# Editing a nanobody against a Paenibacillus glyoxalase-family protein

The starting design was a 118-residue nanobody (VHH), modelled against a glyoxalase/fosfomycin resistance/dioxygenase domain-containing protein from Paenibacillus. All structures here were computed, so every binding effect is a prediction rather than a measurement.

Target sequence: MSQETKSILEKNIQFVFVPVKNMGRAVKFYSDILGLDLKPEPYGSLYNMDMNSPNIVLDSNLEEGFEPCKHPLFSFKANNLDDARALVIHAGGHARDIVSFGDISFFVFDDLDGNRIMVVDN

Starting nanobody: QVQLVESGGGLVQAGGSLRLSCVVSGSSFSSNTMGWYRQAPGKQRELVAAIISWGSTYYVDSVKGRFTISKDNAKKTVYLQMNSLKPEDTADYFCNLLDVYEDNKDVWGQGTQVTVSS

Structure prediction before any mutation:
Amino acid sequence: MSQETKSILEKNIQFVFVPVKNMGRAVKFYSDILGLDLKPEPYGSLYNMDMNSPNIVLDSNLEEGFEPCKHPLFSFKANNLDDARALVIHAGGHARDIVSFGDISFFVFDDLDGNRIMVVDN
Amino acid sequence: QVQLVESGGGLVQAGGSLRLSCVVSGSSFSSNTMGWYRQAPGKQRELVAAIISWGSTYYVDSVKGRFTISKDNAKKTVYLQMNSLKPEDTADYFCNLLDVYEDNKDVWGQGTQVTVSS
């Protein structure tokens, strides 16, 4: 009974698809901020970041007139938000100031395609 | 233009309850971080409670277990349920909207007075 009923869907996220307009610059941006080596070109319309689950897949299969979601797609965790923020800025992203509420701290950044991503230290 | 209108303040005896409301207009309500602040005479404005855009909440220690912040997205309203009120809760209460997606722009309401008599 303590082993509960197994769910048909596993309780994990396999892939998070990030819509990108320019694969080359998106691959460089995300590889730089995650400390990953670039795969050889040419890139297709999907680029697997080969992270632990949840894994990120960059996806350039976008319709004309695509607009990024106004809500953040997901959050990264970072042990040092100041360092993470500086890294995002150096990679070319637009990072907002860090905001704190008690022991909760975070910031939001836009990637090069306008996708909103949160970074949380908790 | 984003506007915040507080209501629900008033005079209440110690041990009583009040529910403050903050109605938001002109904004994408569900994606914002909302907070309640208070300011007693001669004191600095202090954060009382916040509800972060992803649903996490924060409370200052002096109100934990007595106050509850919540949102109603359909009504674009943030509430502060205030139970077991004490005289030291007497203050002007202000609603705050922080748009962390728009360079941390914030908006304040005009405030609503809460007075707790012994």

Numbering is sequential along each chain, not an antibody scheme. The nanobody gathered T33, L47, A50, I52, Y58 and L98 around target F101, while its W54 lay against target I104, F106 and M118. In CDR3, Y101 rested on target P72, V108 and R116 and made a backbone hydrogen bond to target R96.

Edits are always to the nanobody, and each mutant was built from and compared with the best design so far, the baseline.

## I52K/T57S

Against the baseline, I52K/T57S likely lost on predicted binding. In CDR2, I52 had packed on target F101 and F106, while T57 only grazed target I104. The mutant had no reliable pose, plausibly because lysine brought charge to an aromatic surface.

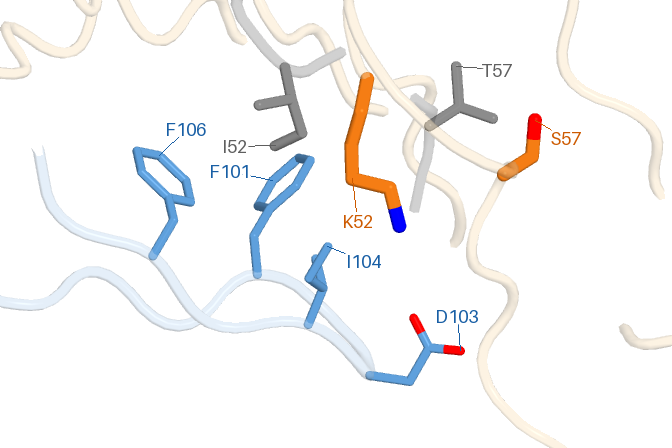
I52K/T57S near target F101, I104 and F106, with old side chains gray, new ones orange and target residues blue. Each close-up shows one of several predicted models, with close polar atoms joined by dashes; only those that persist from model to model count as bonds in the text.

## W54I/D103N

After W54I/D103N, predicted affinity was lower. The edits removed the broad ring at 54 and neutralized a CDR3 aspartate that had hydrogen-bonded to target H94. With no dependable pose, their effects could not be separated.

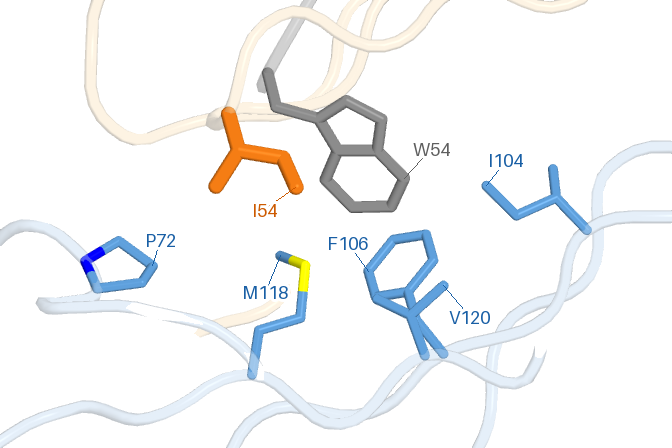
W54I beside target I104, F106 and M118.

## I52W/N104T

With I52W/N104T applied, binding was predicted to be reduced. N104 had packed on target V99 and hydrogen-bonded to the backbone of target D97. Threonine may have fallen short, or tryptophan crowded position 52, but the placement was too uncertain to tell.

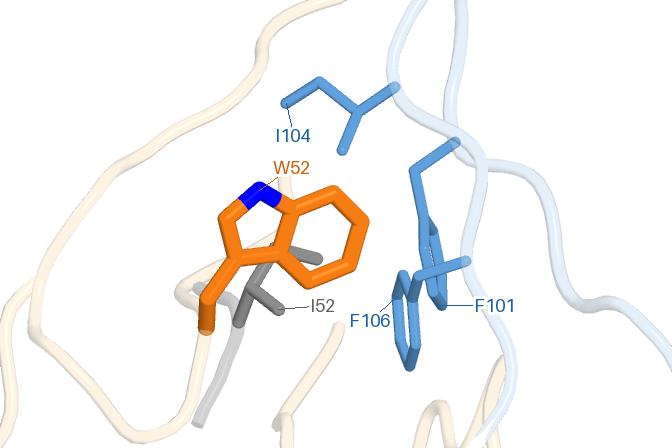
I52W laid onto the earlier pose, near target F101, I104 and F106.

## W54L/N104R

In the W54L/N104R mutant, modelled recognition was poorer than in the baseline, and no convincing complex emerged. Leucine offers less surface than tryptophan, and arginine may have been too long to replace asparagine against target D97.

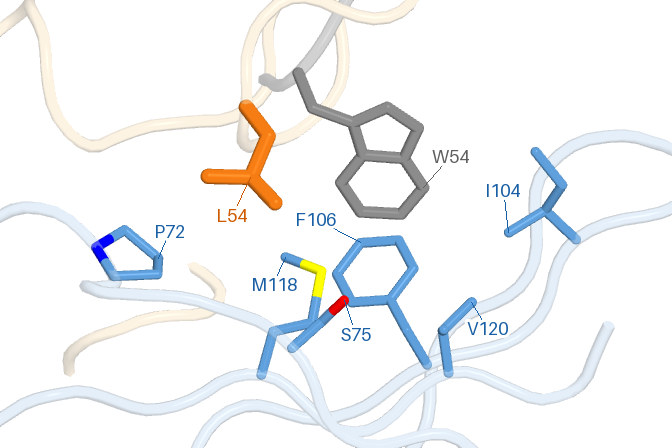
W54L near target I104, F106 and M118.

## I52F/W54F

Against the baseline, I52F/W54F was predicted to lose on binding. Both positions had touched target F106, and the mutant found no clear pose. Hydrophobicity alone was apparently not enough here, which suggests shape mattered too.

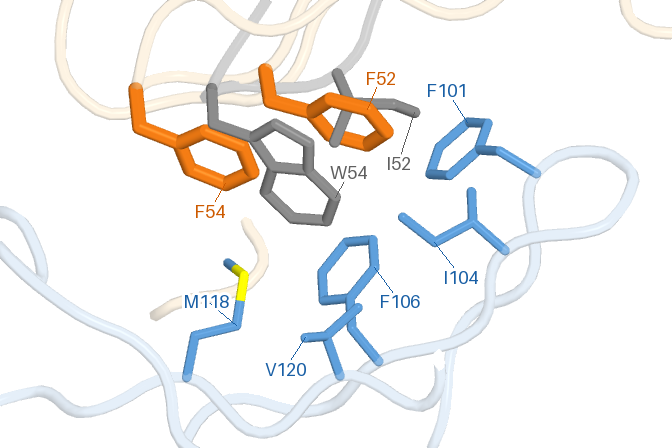
I52F/W54F by target F101, I104, F106 and M118.

## D103I/N104I

After D103I/N104I, computed affinity fell. Isoleucine side chains cannot make the hydrogen bonds these CDR3 residues had formed with target H94 and D97. That may explain the loss, although the new pose was unresolved.

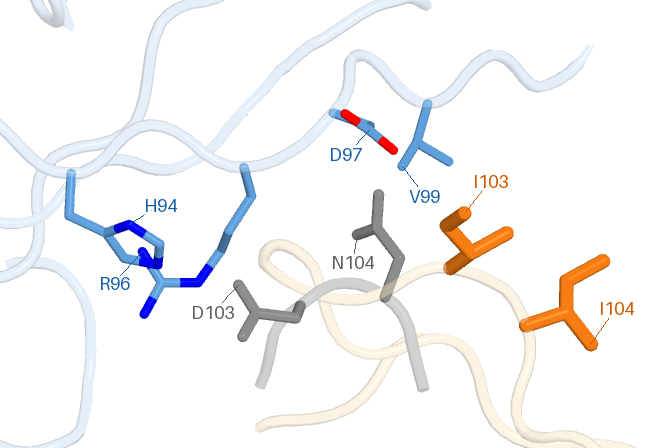
D103I/N104I laid onto the earlier pose, near target H94, D97 and V99.

## I52D/E102T

With I52D/E102T applied, binding was expected to weaken, and the model gave no trustworthy arrangement. E102 had only brushed target R96 and R116, so I would suspect the carboxylate placed at 52, where isoleucine had met aromatic rings.

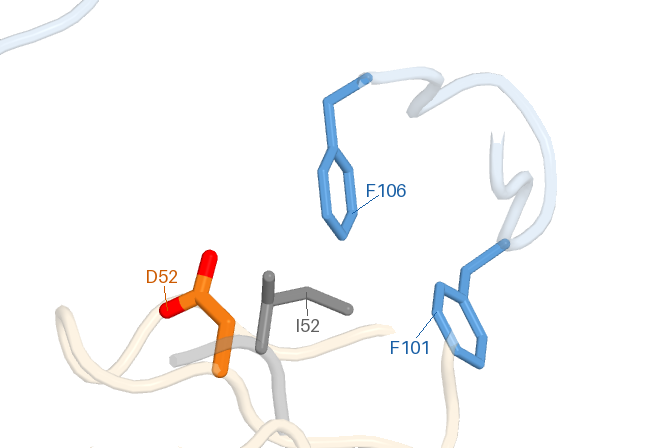
I52D laid onto the earlier pose, beside target F101 and F106.

## S31F/G35P

In the S31F/G35P mutant, predicted recognition improved, making it the new baseline. In CDR1, S31 had skimmed target H71, and F31 held no lasting contact. G35 had made none either, but P35 packed on target F101. That added nonpolar contact is the likelier explanation, though neither edit was tested alone.

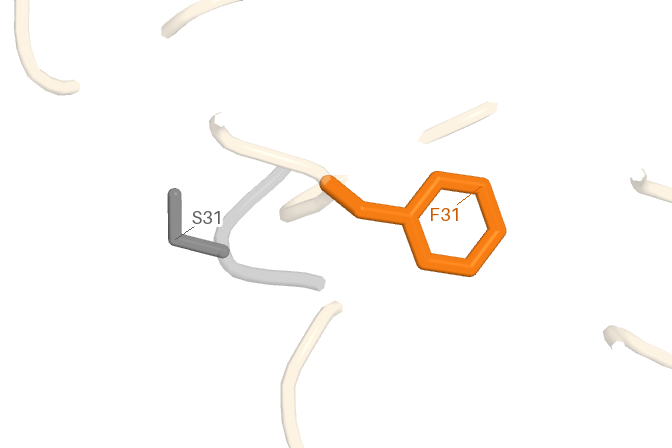
S31F with the old binder laid onto the new pose and no target residue close enough to draw.

## T33Q/W54S

Against the baseline, T33Q/W54S lost on predicted binding by a wide margin. T33 had sat on target F101, and W54 had covered target I104, F106, M118 and V120. No credible pose remained, perhaps because both replacements offered polar groups to greasy surfaces.

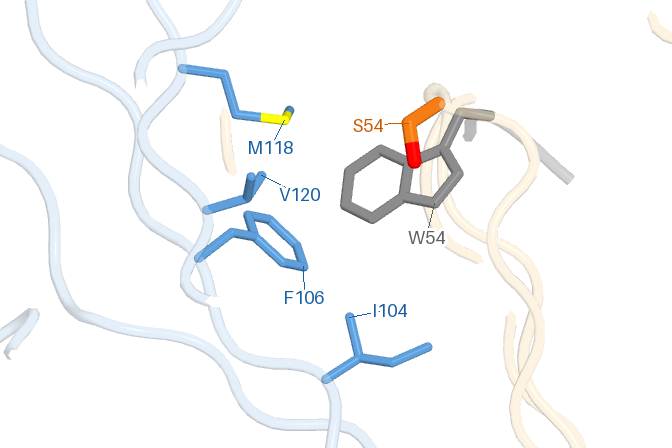
W54S facing target I104, F106, M118 and V120.

## Y58F/Y101M

After Y58F/Y101M, predicted affinity was about the same, and the baseline stayed. F58 kept the packing on target F101 and G102. M101 preserved the contacts with target P72, V108 and R116, plus the backbone bond to target R96. Neither tyrosine hydroxyl seemed essential.

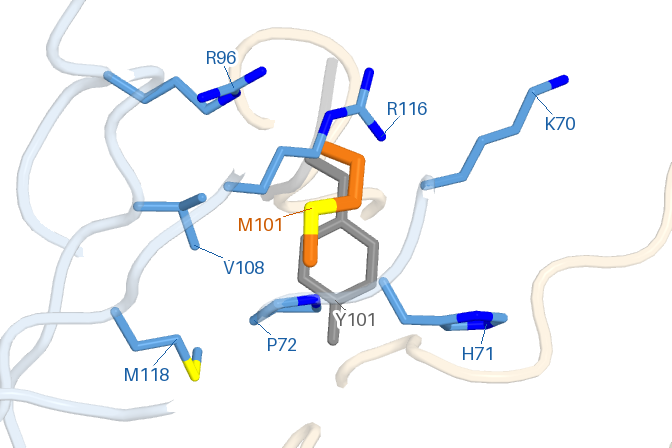
Y101M among target P72, R96, V108 and R116.

## T33P/Y101F

With T33P/Y101F applied, modelled binding was enhanced, and both edits were carried forward. P33 retained T33's contact with target F101 and added target F106, while the nanobody's new F101 kept the tyrosine's contacts.

Elsewhere, L98 left target F101, E102 lost a salt bridge to target R116, and D103 lost its bond to target H94. Better nonpolar packing may have outweighed these losses.

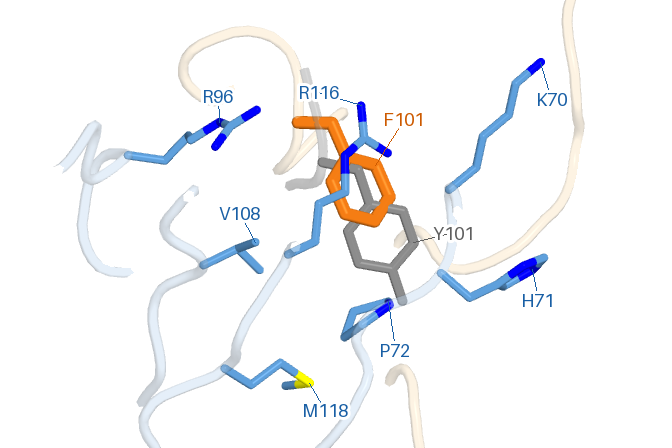
Y101F among target P72, R96, V108 and R116.

## I52A/S53P

In the I52A/S53P mutant, modelled recognition was far better, and it became the baseline. Position 52 traded target F101 for target I104, and P53 packed on target F106 where serine had made no stable contact. Y58 also reached target I104 and L98 regained target F101, although V100 lost target V108.

A smaller residue beside a rigid proline may have let CDR2 settle more snugly, consistent with the losses of mutants carrying bulky or charged residues at 52.

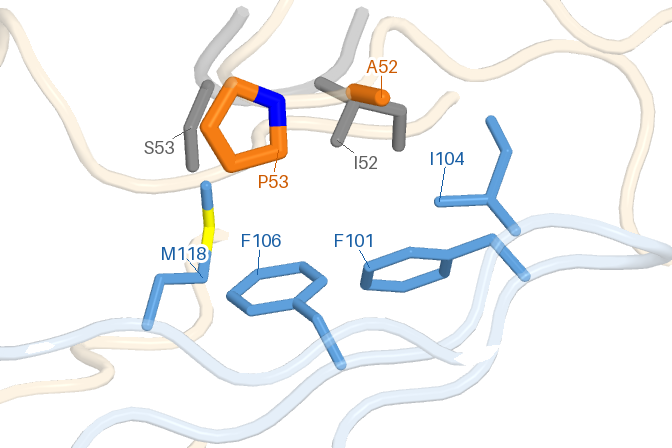
I52A/S53P against target F101, I104, F106 and M118.

## A52K/W54F/T57V/Y58G

Against the baseline, A52K/W54F/T57V/Y58G was predicted to lose heavily. All the replaced residues had lain against target I104, T57 only lightly, and Y58 had also covered target G102. Adding charge while removing aromatic surface probably disrupted this patch, but no firm pose was available to check.

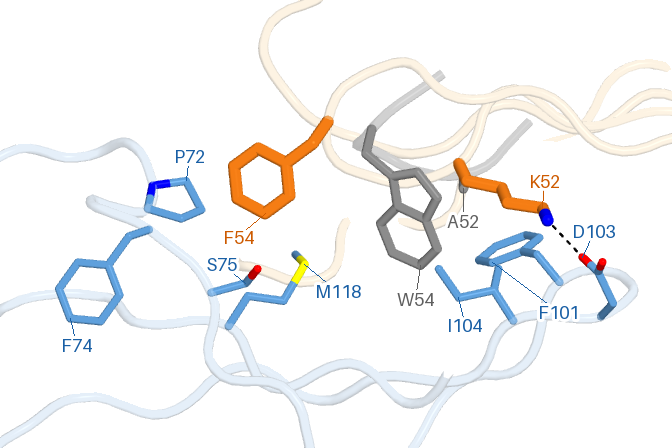
A52K/W54F near target F101, I104 and M118.

## A50S/V100F

After A50S/V100F, computed affinity was much lower. S50 still touched target F101. F100 kept target F106 and gained target V108 and a backbone bond to target R96, while the nanobody's F101 lost target V108 and its N104 stopped packing on target D97. The bigger ring may have displaced its neighbor, or the hydroxyl at 50 may have suited its nonpolar setting poorly.

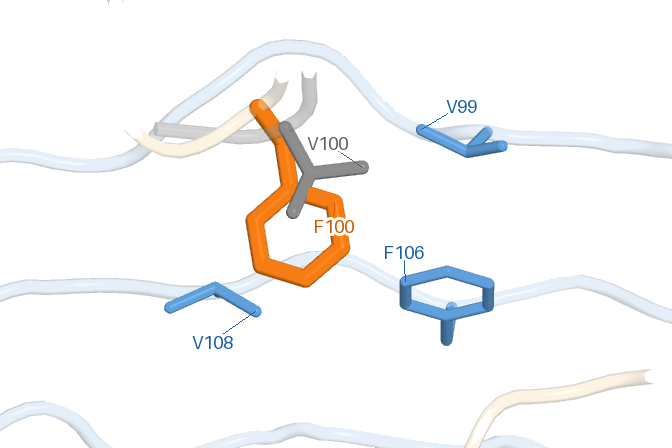
V100F beside target V99, F106 and V108.

## P53N/D103G

With P53N/D103G applied, predicted binding dropped sharply. P53 had packed on target F106, whereas N53 only grazed target F106 and M118. G103 lost the aspartate's faint contacts with target H94 and D97. V100 gained a backbone bond to target R96, but poorer packing and looser loops may have cost more.

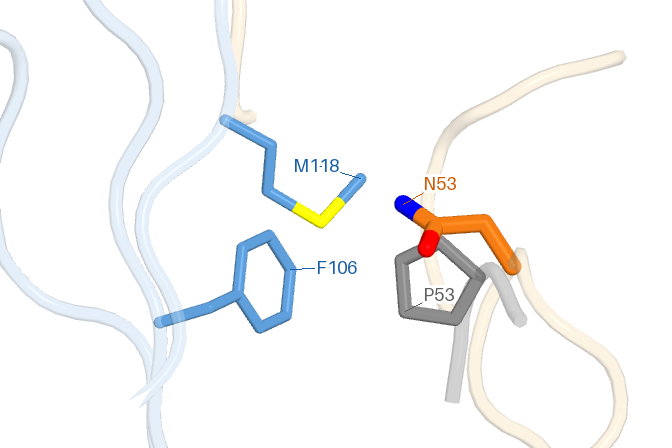
P53N near target F106 and M118.

## P53I/W54M

In the P53I/W54M mutant, predicted recognition was far poorer. I53 touched target M118 instead of F106, and M54 held none of the tryptophan's contacts. Y58 also slipped off target I104, and N104 stopped packing on target D97. New hydrogen bonds from V100 to target R96 and D103 to target H94 apparently could not compensate.

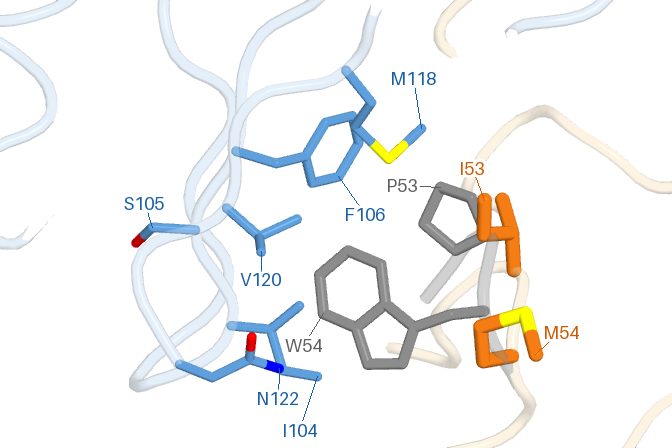
P53I/W54M by target I104, F106, M118 and V120.

## S30D/W54M

Against the baseline, S30D/W54M was predicted to bind far worse, even though V100 gained the backbone bond to target R96. Position 30 made no persistent contact before or after, while M54 merely brushed target M118. This points to the lost tryptophan packing, although an indirect effect of D30 remains possible.

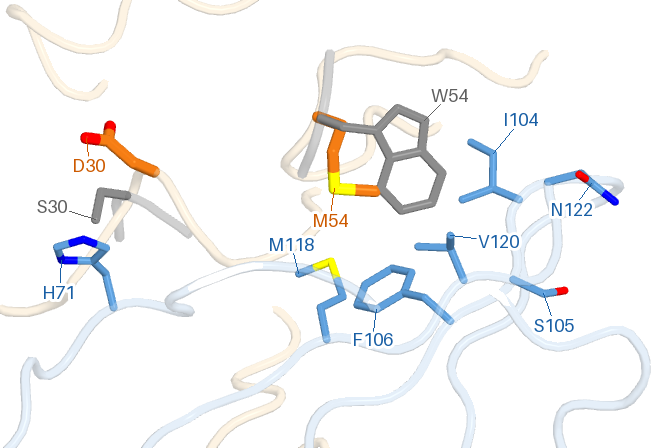
S30D/W54M with target H71, I104, F106, M118 and V120.

## F29E/I51V/Y58W/L98V

After F29E/I51V/Y58W/L98V, predicted affinity was higher, and these edits were kept. F29 had made no steady contact, but E29 formed a salt bridge with target R116. V51 still skimmed target I104, W58 kept target G102 and I104, and V98 kept target V99 and F101. N104 lost its bond to the backbone of target D97. The salt bridge is an appealing explanation, but it was never isolated.

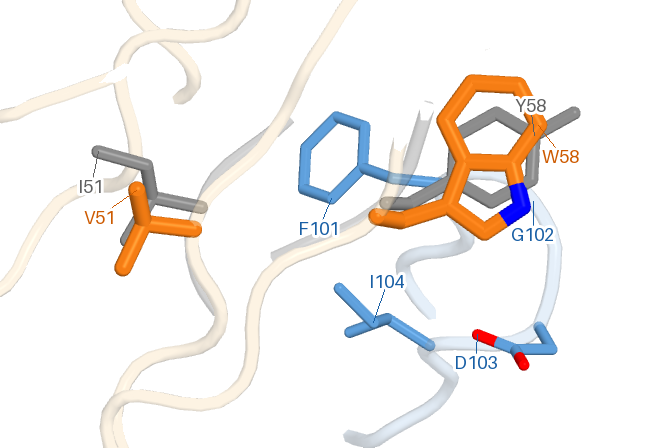
I51V/Y58W near target F101, G102 and I104.

## The resulting design

That last mutant was the best overall, with a confidently modelled interface and far better predicted binding than the start. It carried F29E/S31F/T33P/G35P/I51V/I52A/S53P/Y58W/L98V/Y101F. In this complex, its F31 packed on target H71 and P72.

Final nanobody: QVQLVESGGGLVQAGGSLRLSCVVSGSSESFNPMPWYRQAPGKQRELVAAVAPWGSTWYVDSVKGRFTISKDNAKKTVYLQMNSLKPEDTADYFCNLVDVFEDNKDVWGQGTQVTVSS

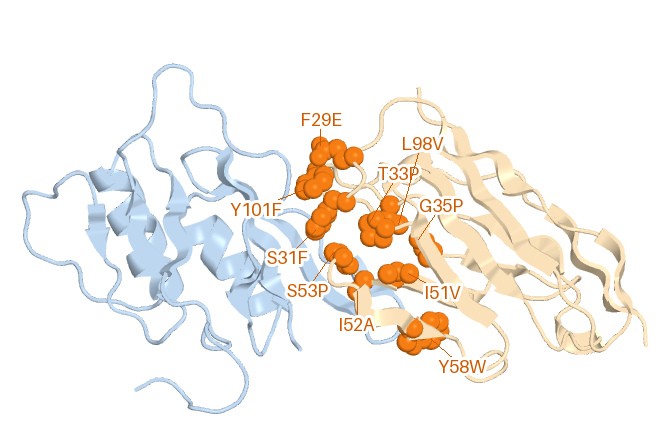
The final complex, with the target pale blue, the nanobody pale orange and changed side chains as orange spheres.

## What this target wants

The predictions favor close nonpolar packing over target F101, I104, F106 and M118. Around target F101, that meant compact nanobody side chains: P33, P35, L47, A50 and V98. In CDR2 they favor a small residue at 52, proline at 53, an aromatic at 58 and tryptophan at 54. Every mutant replacing W54 lost, though each carried another edit too.

In CDR3, the models favor valine at 100 and a sizeable hydrophobic residue at 101, lying across target P72, V108 and R116 with its backbone bonded to target R96. An acid at nanobody position 29, within reach of target R116, may also help.

They argue against charge or bulk at 52, shrinking 54, and polar replacements on the hydrophobic patch. Extra hydrogen bonds at the edge did not rescue predicted binding when that central packing was lost.